Fitting a minibinder to a bacterial DUF3303 domain-containing protein

This site on a bacterial DUF3303 domain-containing protein mixes nonpolar side chains with acidic and basic ones on a mostly helical surface. A binder has to cover the greasy parts while leaving the charges either hydrated or paired. Here a 93-residue minibinder approaches it with three strands and their loops. All structures and binding effects below are computed, and it would take experiments to confirm them.

Target sequence: MTFLISWQLYQGRLHPVLAHFSKLTEEQDKALMGPDIKLVGRWHDLVSGTGVCIVESDSIEAVTAYALKWNSEMEITVQPVVDDAMAREMGERLSL

Starting binder: GANITKEDLEEFKRELEKLAKKLEEKYGIRGFEVTVFLDEEKDAVLIMIGKGFDYVFFEEAKEDIESWEEFKEEIYEKAEEDLIELLEEIKNQ

Computed backbone of the complex, before any changes:
């Protein structure tokens, strides 16, 4: 499954969290996510302290656990999403 | 390199969990997690022990691991040393 994860850092947390993230290597980030989550891409709005990432996982438990590691610092939402192929397939089923 | 199974990784994870729990009790800290897995992209064993942003981390290419048992011994010793150092830093902050 594919999930859109969105965040908004709490007031005053942008610079401390960015400082920590700047020290995280790609390998350490993979270890933080664990073996059940694959990062597709991550984008930061460093001016507003927000961002989004797309992850693939078959485990909502793993995605939830990952979000819980961070949500003391930021508000996080996790949304199941589909790609273009699935969206077209679903539209065809509706006879639109 | 050594033949490393998923069962081998899970067993080592449990060994490191026992180490982490022992040290947590000694220092009065909770919530340390252990990750041990094979990164298929890099073909490397990744190990992380800690909580939030306080952790120790080890990485070794699978091809460079000649003996799984010797690797485990080496990592266990380094993990214990590094975790004690980490926990001392947390305690003194």
């Amino acid at each position: 499954m594919t999930f859109l994860i969105s965040w908004q850092l709490y007031q005053g947390r942008l610079h401390p969290v960015l400082a920590h993230f700047s020290k995280l290597t790609e390998e350490q980030d993979k270890a933080l996510m664990g073996p059940d989550i694959k990062l597709v891409g991550r984008w930061h709005d460093l001016v507003s302290g927000t961002g989004v990432c797309i992850v693939e996982s078959d485990s909502i438990e793993a995605v939830t656990a990952y979000a819980l590691k961070w949500n003391s610092e930021m508000e996080i939402t996790v949304q199941p999403v589909v790609d273009d192929a699935m969206a077209r397939e679903m539209g065809e089923r509706l006879s639109l | 390199g050594a033949n490393i199974t998923k069962e081998d990784l899970e067993e080592f994870k449990r060994e490191l969990e026992k180490l982490a729990k022992k040290l947590e009790e000694k220092y009065g800290i909770r919530g340390f997690e252990v990750t041990v897995f094979l990164d298929e992209e890099k073909d490397a064993v990744l190990i992380m022990i800690g909580k939030g942003f306080d952790y120790v981390f080890f990485e070794e290419a699978k091809e460079d691991i000649e003996s799984w048992e010797e690797f485990k011994e080496e990592i266990y010793e380094k993990a214990e040393e590094d975790l004690i150092e980490l926990l001392e830093e947390i305690k003194n902050q």

Every substitution is in the binder, and each round is compared with the template, meaning the best design so far.

Round 1. Glutamate in place of Lys78 leaves predicted affinity about the same. The lysine, on helix 2, has no lasting contact with the target. The variant cannot be placed reliably, so its contacts are uncertain, and the starting design remains the template.

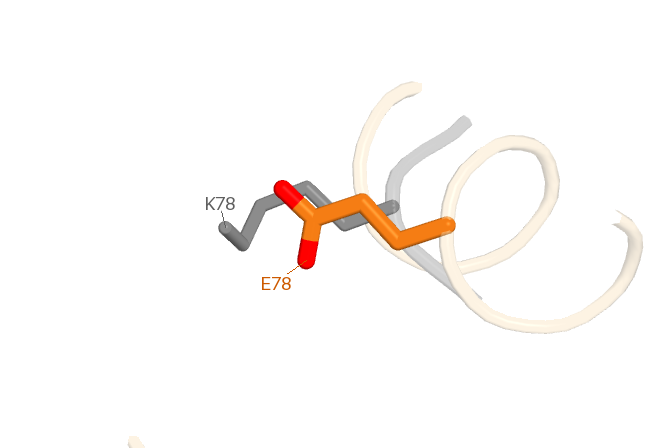
Glutamate (orange) in place of Lys78 (gray), with no target residue, blue in other close-ups, near enough to draw. Throughout, dashed lines are the polar contacts of just the one model drawn; the text goes by what most predictions agree on, which may be fewer bonds.

Round 2. With serine in place of Phe37, predicted affinity is lower. The ring on strand 1 rests against the target's Lys30, Ala31, Gly34 and Pro35, where a helix runs into a loop. Serine is probably too small and polar to cover this patch, though the variant's binding geometry is uncertain.

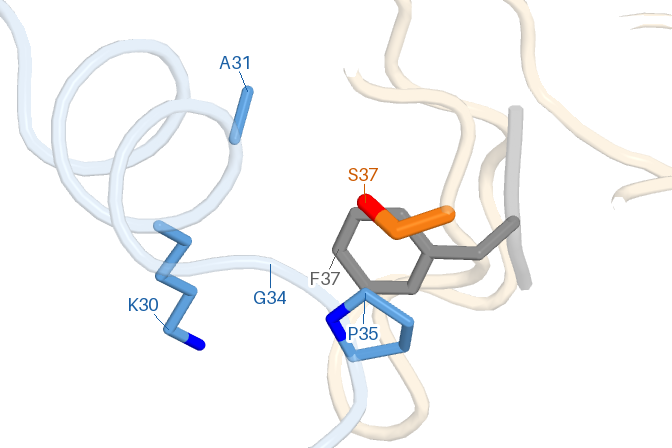
Serine in place of Phe37, beside target Lys30, Ala31, Gly34 and Pro35.

Round 3. Phenylalanine in place of Tyr55 gives higher predicted affinity. This strand 3 ring keeps its contacts with target Leu24 and Gln28 but loses His20, and binder Glu33 loses its salt bridge to target Lys69. Lost contacts hardly explain a gain, but removing the hydroxyl may make the ring cheaper to bury. Phe55 enters the template.

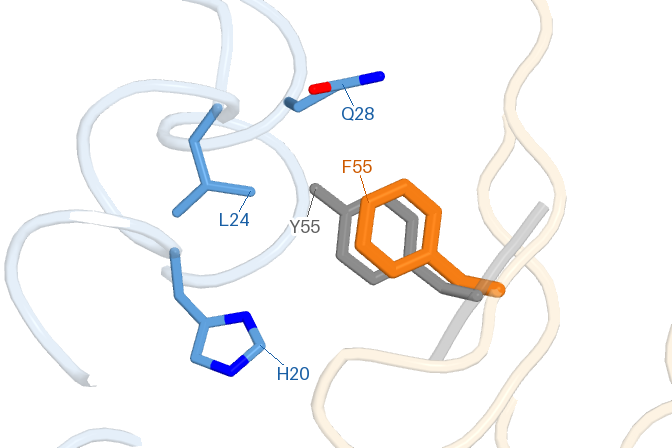
Phenylalanine in place of Tyr55, with target His20, Leu24 and Gln28.

Round 4. Histidine in place of Phe37 makes predicted affinity much lower. In the template, Phe37 lies against target Ala31 and Pro35, whereas the variant has no dependable placement. A ring alone seems insufficient, perhaps because imidazole is too polar for these partners.

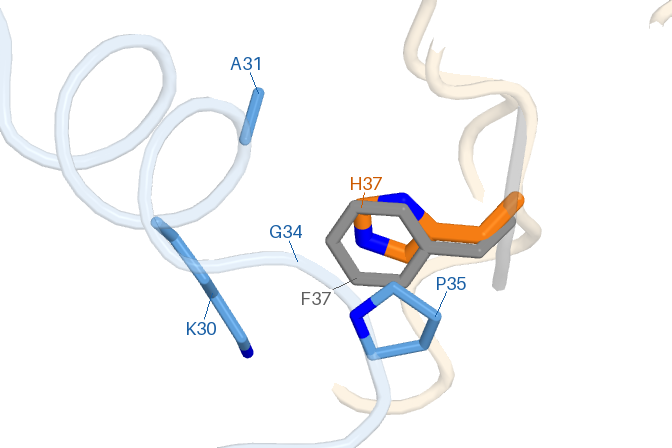
Histidine in place of Phe37, near target Ala31 and Pro35.

Round 5. With lysine in place of Phe37, predicted affinity is again much lower, and the complex is uncertain. Target Ala31 and Pro35 offer no countercharge to a lysine. All three replacements fit the inference that this patch prefers a broad, nonpolar side chain.

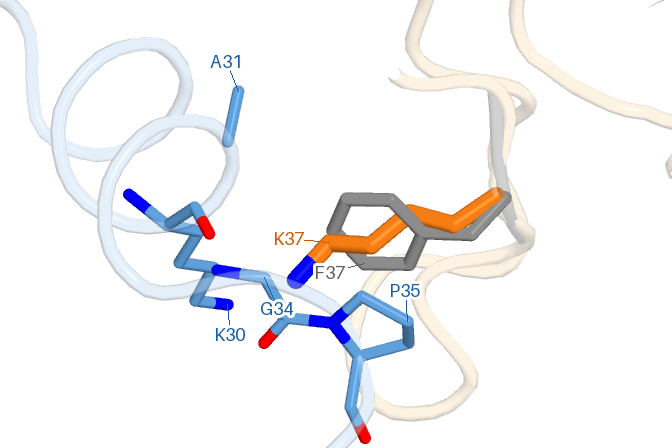
Lysine in place of Phe37, overlaid on the earlier design's pose near target Ala31 and Pro35.

Round 6. Threonine in place of Phe57 lowers predicted affinity sharply. From strand 3, the phenylalanine spans target Glu27, Gln28 and Ala31, about one turn of helix. The variant's placement is unresolved, but a short, branched side chain is unlikely to reach across that surface.

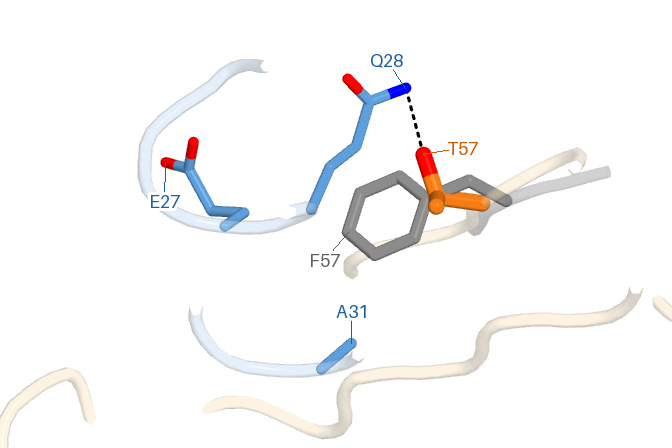
Threonine in place of Phe57, facing target Glu27, Gln28 and Ala31.

Round 7. Aspartate in place of Glu33, together with serine in place of Lys42, yields higher predicted affinity. Glu33 only grazes target Lys69, while Asp33 forms a salt bridge with it. Ser42 gives up the lysine's salt bridge to target Glu27, and binder Phe37 picks up target Gly34. The new ion pair may be worth more than the old, but neither substitution is tested alone. Both are carried forward.

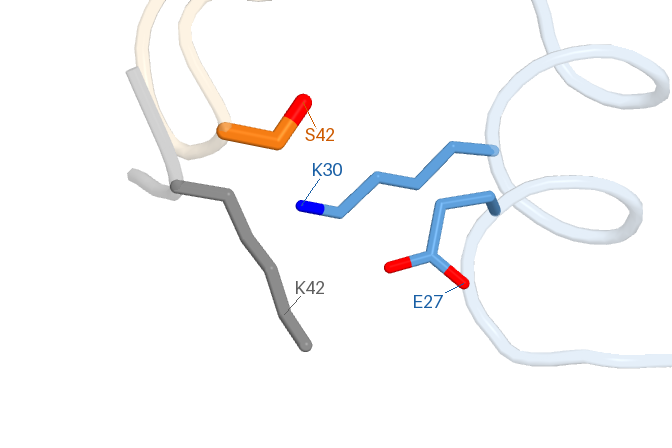
Serine in place of Lys42, with target Glu27 and Lys30.

Round 8. With glutamine in place of Phe57, predicted affinity is far lower. No reliable complex emerges to show what becomes of the contacts with target Glu27, Gln28 and Ala31. Glutamine is longer than threonine, yet a flexible amide seems a poor stand-in for a flat, nonpolar face.

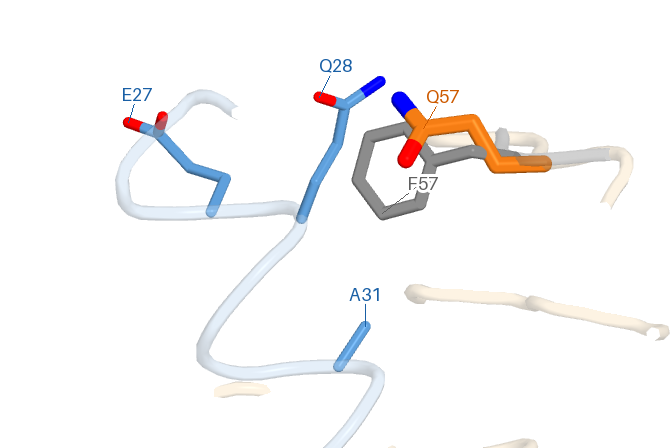
Glutamine in place of Phe57, facing target Glu27, Gln28 and Ala31.

Round 9. Tyrosine in place of Phe58 leaves predicted affinity essentially unchanged. Although next to Phe57, neither ring engages the target steadily, consistent with the way side chains alternate sides along a strand. The template keeps Phe58.

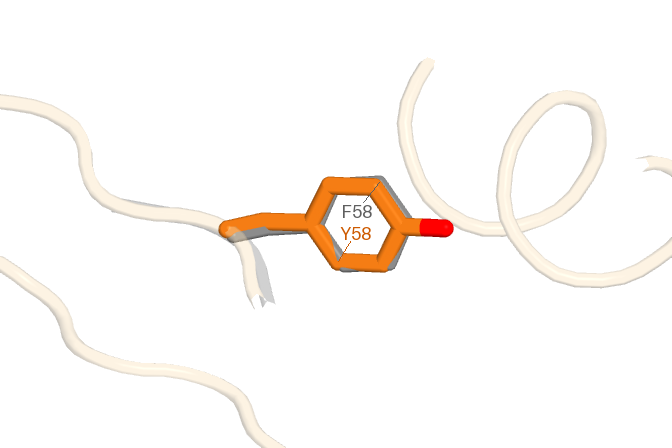
Tyrosine in place of Phe58, with no target residue close enough to show.

Round 10. Lysine in place of Glu25 and aspartate in place of Glu41 make no appreciable difference to predicted affinity. Binder position 25 lacks a steady target partner either way. Asp41 preserves the salt bridge to target Lys30 and avoids a close approach to the like charge of target Glu26, with no evident net benefit. Neither is kept.

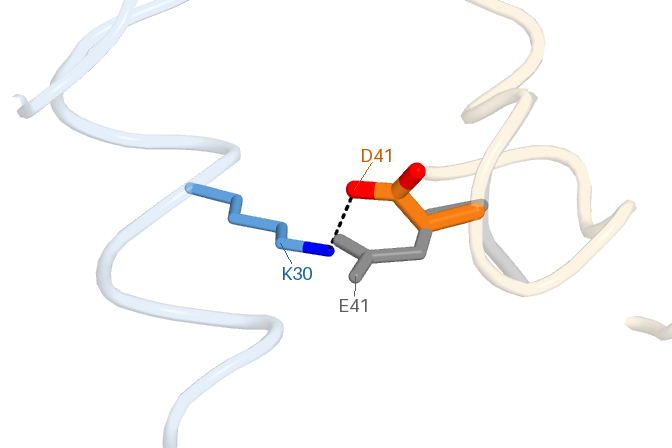
Aspartate in place of Glu41, beside target Lys30.

Round 11. With aspartate in place of Gly50, predicted affinity is much higher. The glycine on strand 2 makes no stable target contact, whereas aspartate sits against target Leu32 and forms a salt bridge with Lys69. It probably fills unused space while giving that lysine a second acidic partner alongside binder Asp33. Although Phe37 loses touch with target Gly34, this becomes the template.

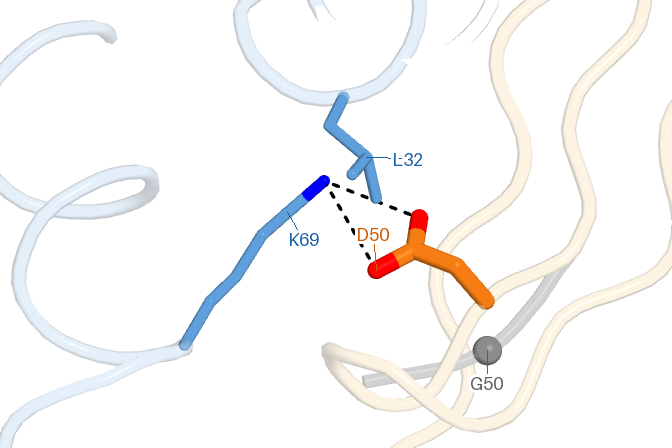
Aspartate in place of Gly50, with target Leu32 and Lys69.

Round 12. Glutamate in place of Asp50 lowers predicted affinity. It still touches target Leu32 and pairs with Lys69, so charge alone is not the explanation. Among other shifts, binder Phe53 leaves target Leu24 and Trp70 and meets Glu73. The extra methylene may nudge the binder into a poorer fit.

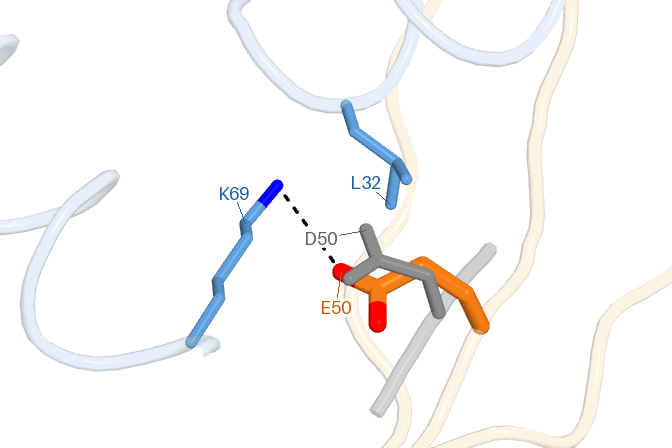
Glutamate in place of Asp50, with target Leu32 and Lys69.

Round 13. Glutamate in place of Arg30 plus leucine in place of Asp50 gives much lower predicted affinity. Leucine touches target Leu32 and Lys69 but cannot form the salt bridge, while binder position 30 has no regular contact before or after. The missing ion pair is the likelier cause, though the two substitutions are not separated.

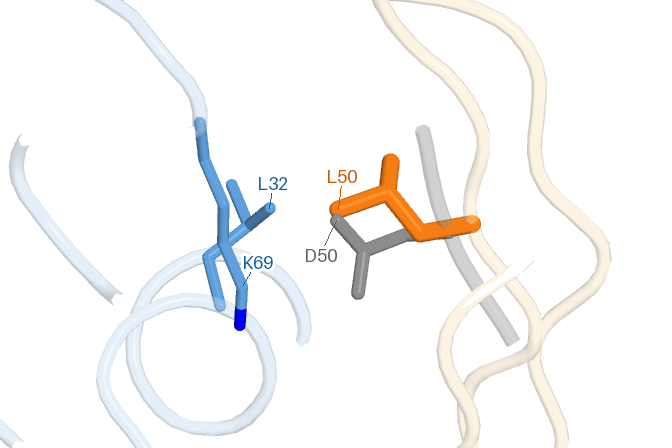
Leucine in place of Asp50, with target Leu32 and Lys69.

Round 14. With arginine in place of Lys62, predicted affinity holds level. This loop position keeps its positive charge, and neither side chain settles against the target. Lys62 stays.

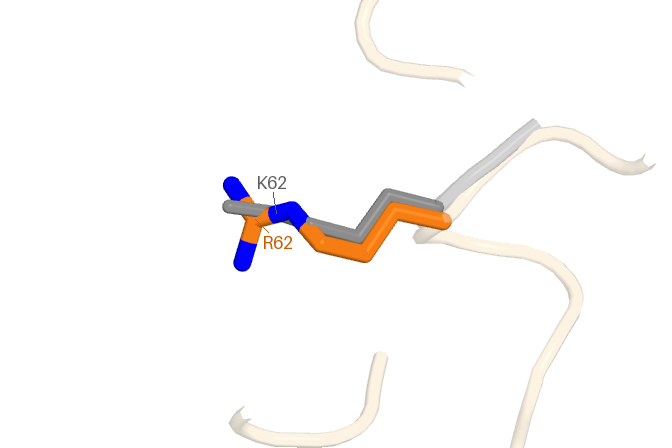
Arginine in place of Lys62, with no target residue within drawing range.

Round 15. Asparagine in place of Thr35 leaves predicted affinity about where it is. Threonine merely brushes target Ala31, Gly34 and Pro35, while asparagine hydrogen-bonds to the Ala31 backbone and leans on Gly34. The bond may only repay the cost of stripping water from the amide, and Thr35 remains.

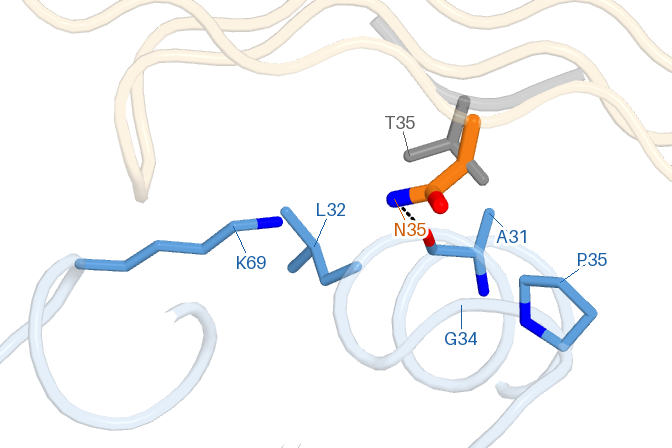
Asparagine in place of Thr35, near target Ala31, Gly34 and Pro35.

Round 16. Arginine in place of Phe55 results in lower predicted affinity. It retains contact with target Leu24 and Gln28, and even adds hydrogen bonds to Gln28 and the backbone of target Lys23. Partly burying a charge may cost more than those bonds return, which would fit phenylalanine also outperforming the more polar tyrosine.

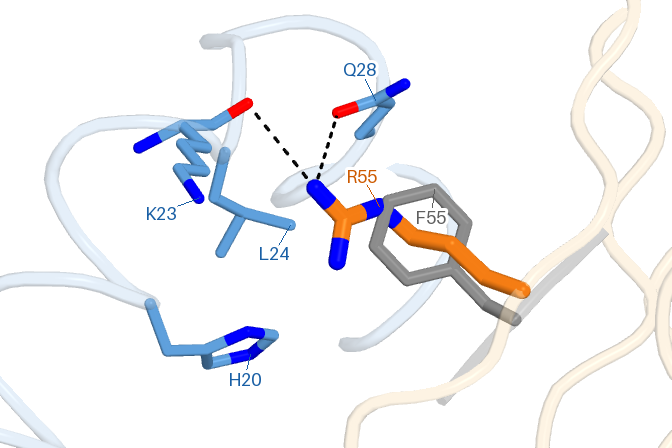
Arginine in place of Phe55, with target His20, Lys23, Leu24 and Gln28.

Round 17. With tryptophan in place of Phe53, predicted affinity is about the same. This loop phenylalanine nestles among target Val17, His20, Phe21, Leu24 and Trp70, and tryptophan keeps all but Val17. The largely hydrophobic cluster seems to accept a bigger ring without rewarding it, so Phe53 stays.

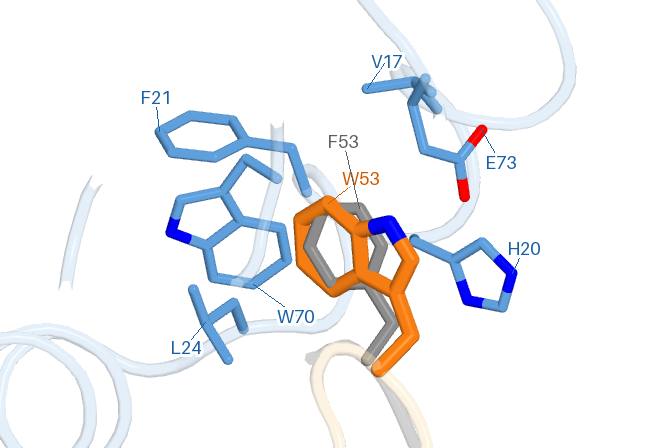
Tryptophan in place of Phe53, among target Val17, His20, Phe21, Leu24 and Trp70.

Round 18. Leucine in place of Phe57 makes predicted affinity far lower. It reaches target Glu27 and Gln28 but misses Ala31, and other shifts include binder Asp50 parting from target Leu32. Taken with threonine and glutamine, this suggests that the ring's breadth and shape matter beyond simple hydrophobicity.

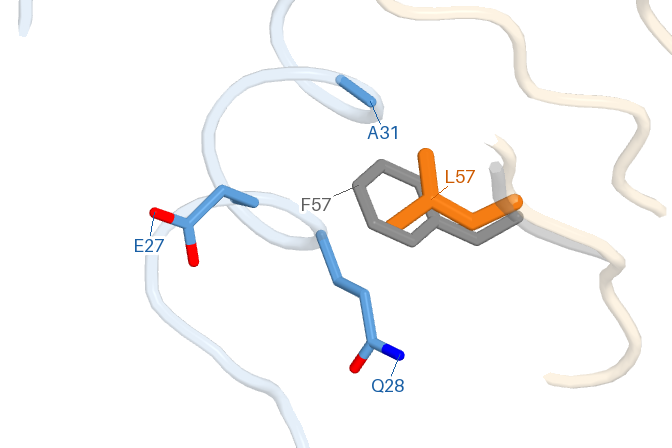
Leucine in place of Phe57, facing target Glu27, Gln28 and Ala31.

Round 19. Asparagine in place of Thr35, now with valine in place of Ile47, leaves predicted affinity effectively unchanged. Asn35 again bonds to the backbone of target Ala31, and binder position 47 has no persistent target contact in either form. Binder Phe53 slips off target Leu24, as it does in several variants with lower predicted affinity, so that shift alone probably does not explain them. Neither substitution is kept.

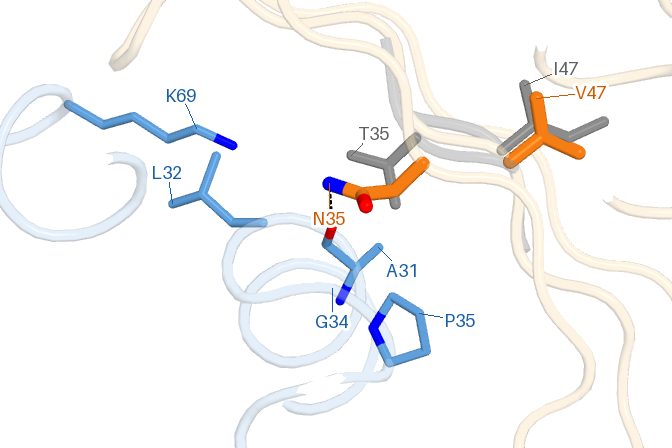
Asparagine in place of Thr35 and valine in place of Ile47, with target Ala31, Gly34 and Pro35.

The best design overall is the template from round 11, with much higher predicted affinity than the start. It carries aspartate in place of both Glu33 and Gly50, serine in place of Lys42, and phenylalanine in place of Tyr55, and its interface is modelled with confidence.

Final binder: GANITKEDLEEFKRELEKLAKKLEEKYGIRGFDVTVFLDEESDAVLIMIDKGFDFVFFEEAKEDIESWEEFKEEIYEKAEEDLIELLEEIKNQ

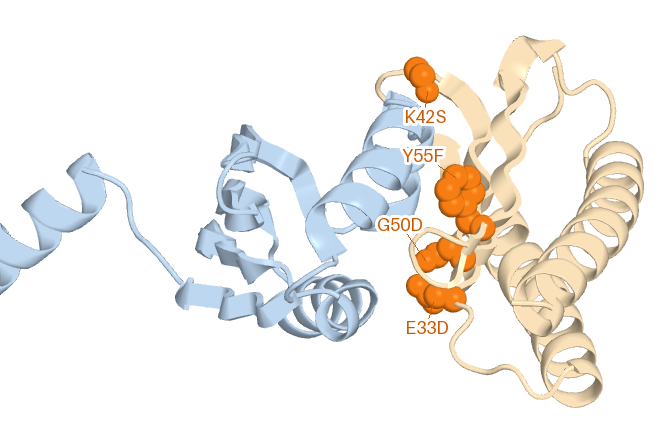
The final complex, with the target pale blue, the binder pale orange, and side chains that differ from the start as orange spheres.

Against this target, the predictions favor a nonpolar, aromatic face. Binder Phe37 covers target Ala31 and Pro35, Phe57 spans target Glu27, Gln28 and Ala31, and Phe55 meets target Leu24 and Gln28. Position 53 can offer phenylalanine or tryptophan to the cluster around target Phe21 and Trp70. Binder Met48 also lies against target Gln28, Ala31 and Leu32, though it is never varied.

The predictions also favor acids facing the target's lysines, above all a short aspartate at binder position 50, which joins Asp33 in pairing with target Lys69. Binder Asp39 and Glu41 pair with target Lys30. They argue against small or polar residues at 37, tyrosine or arginine at 55, losing the ring at 57, and lengthening or removing the acid at 50. An added hydrogen bond is not enough by itself to raise predicted affinity here.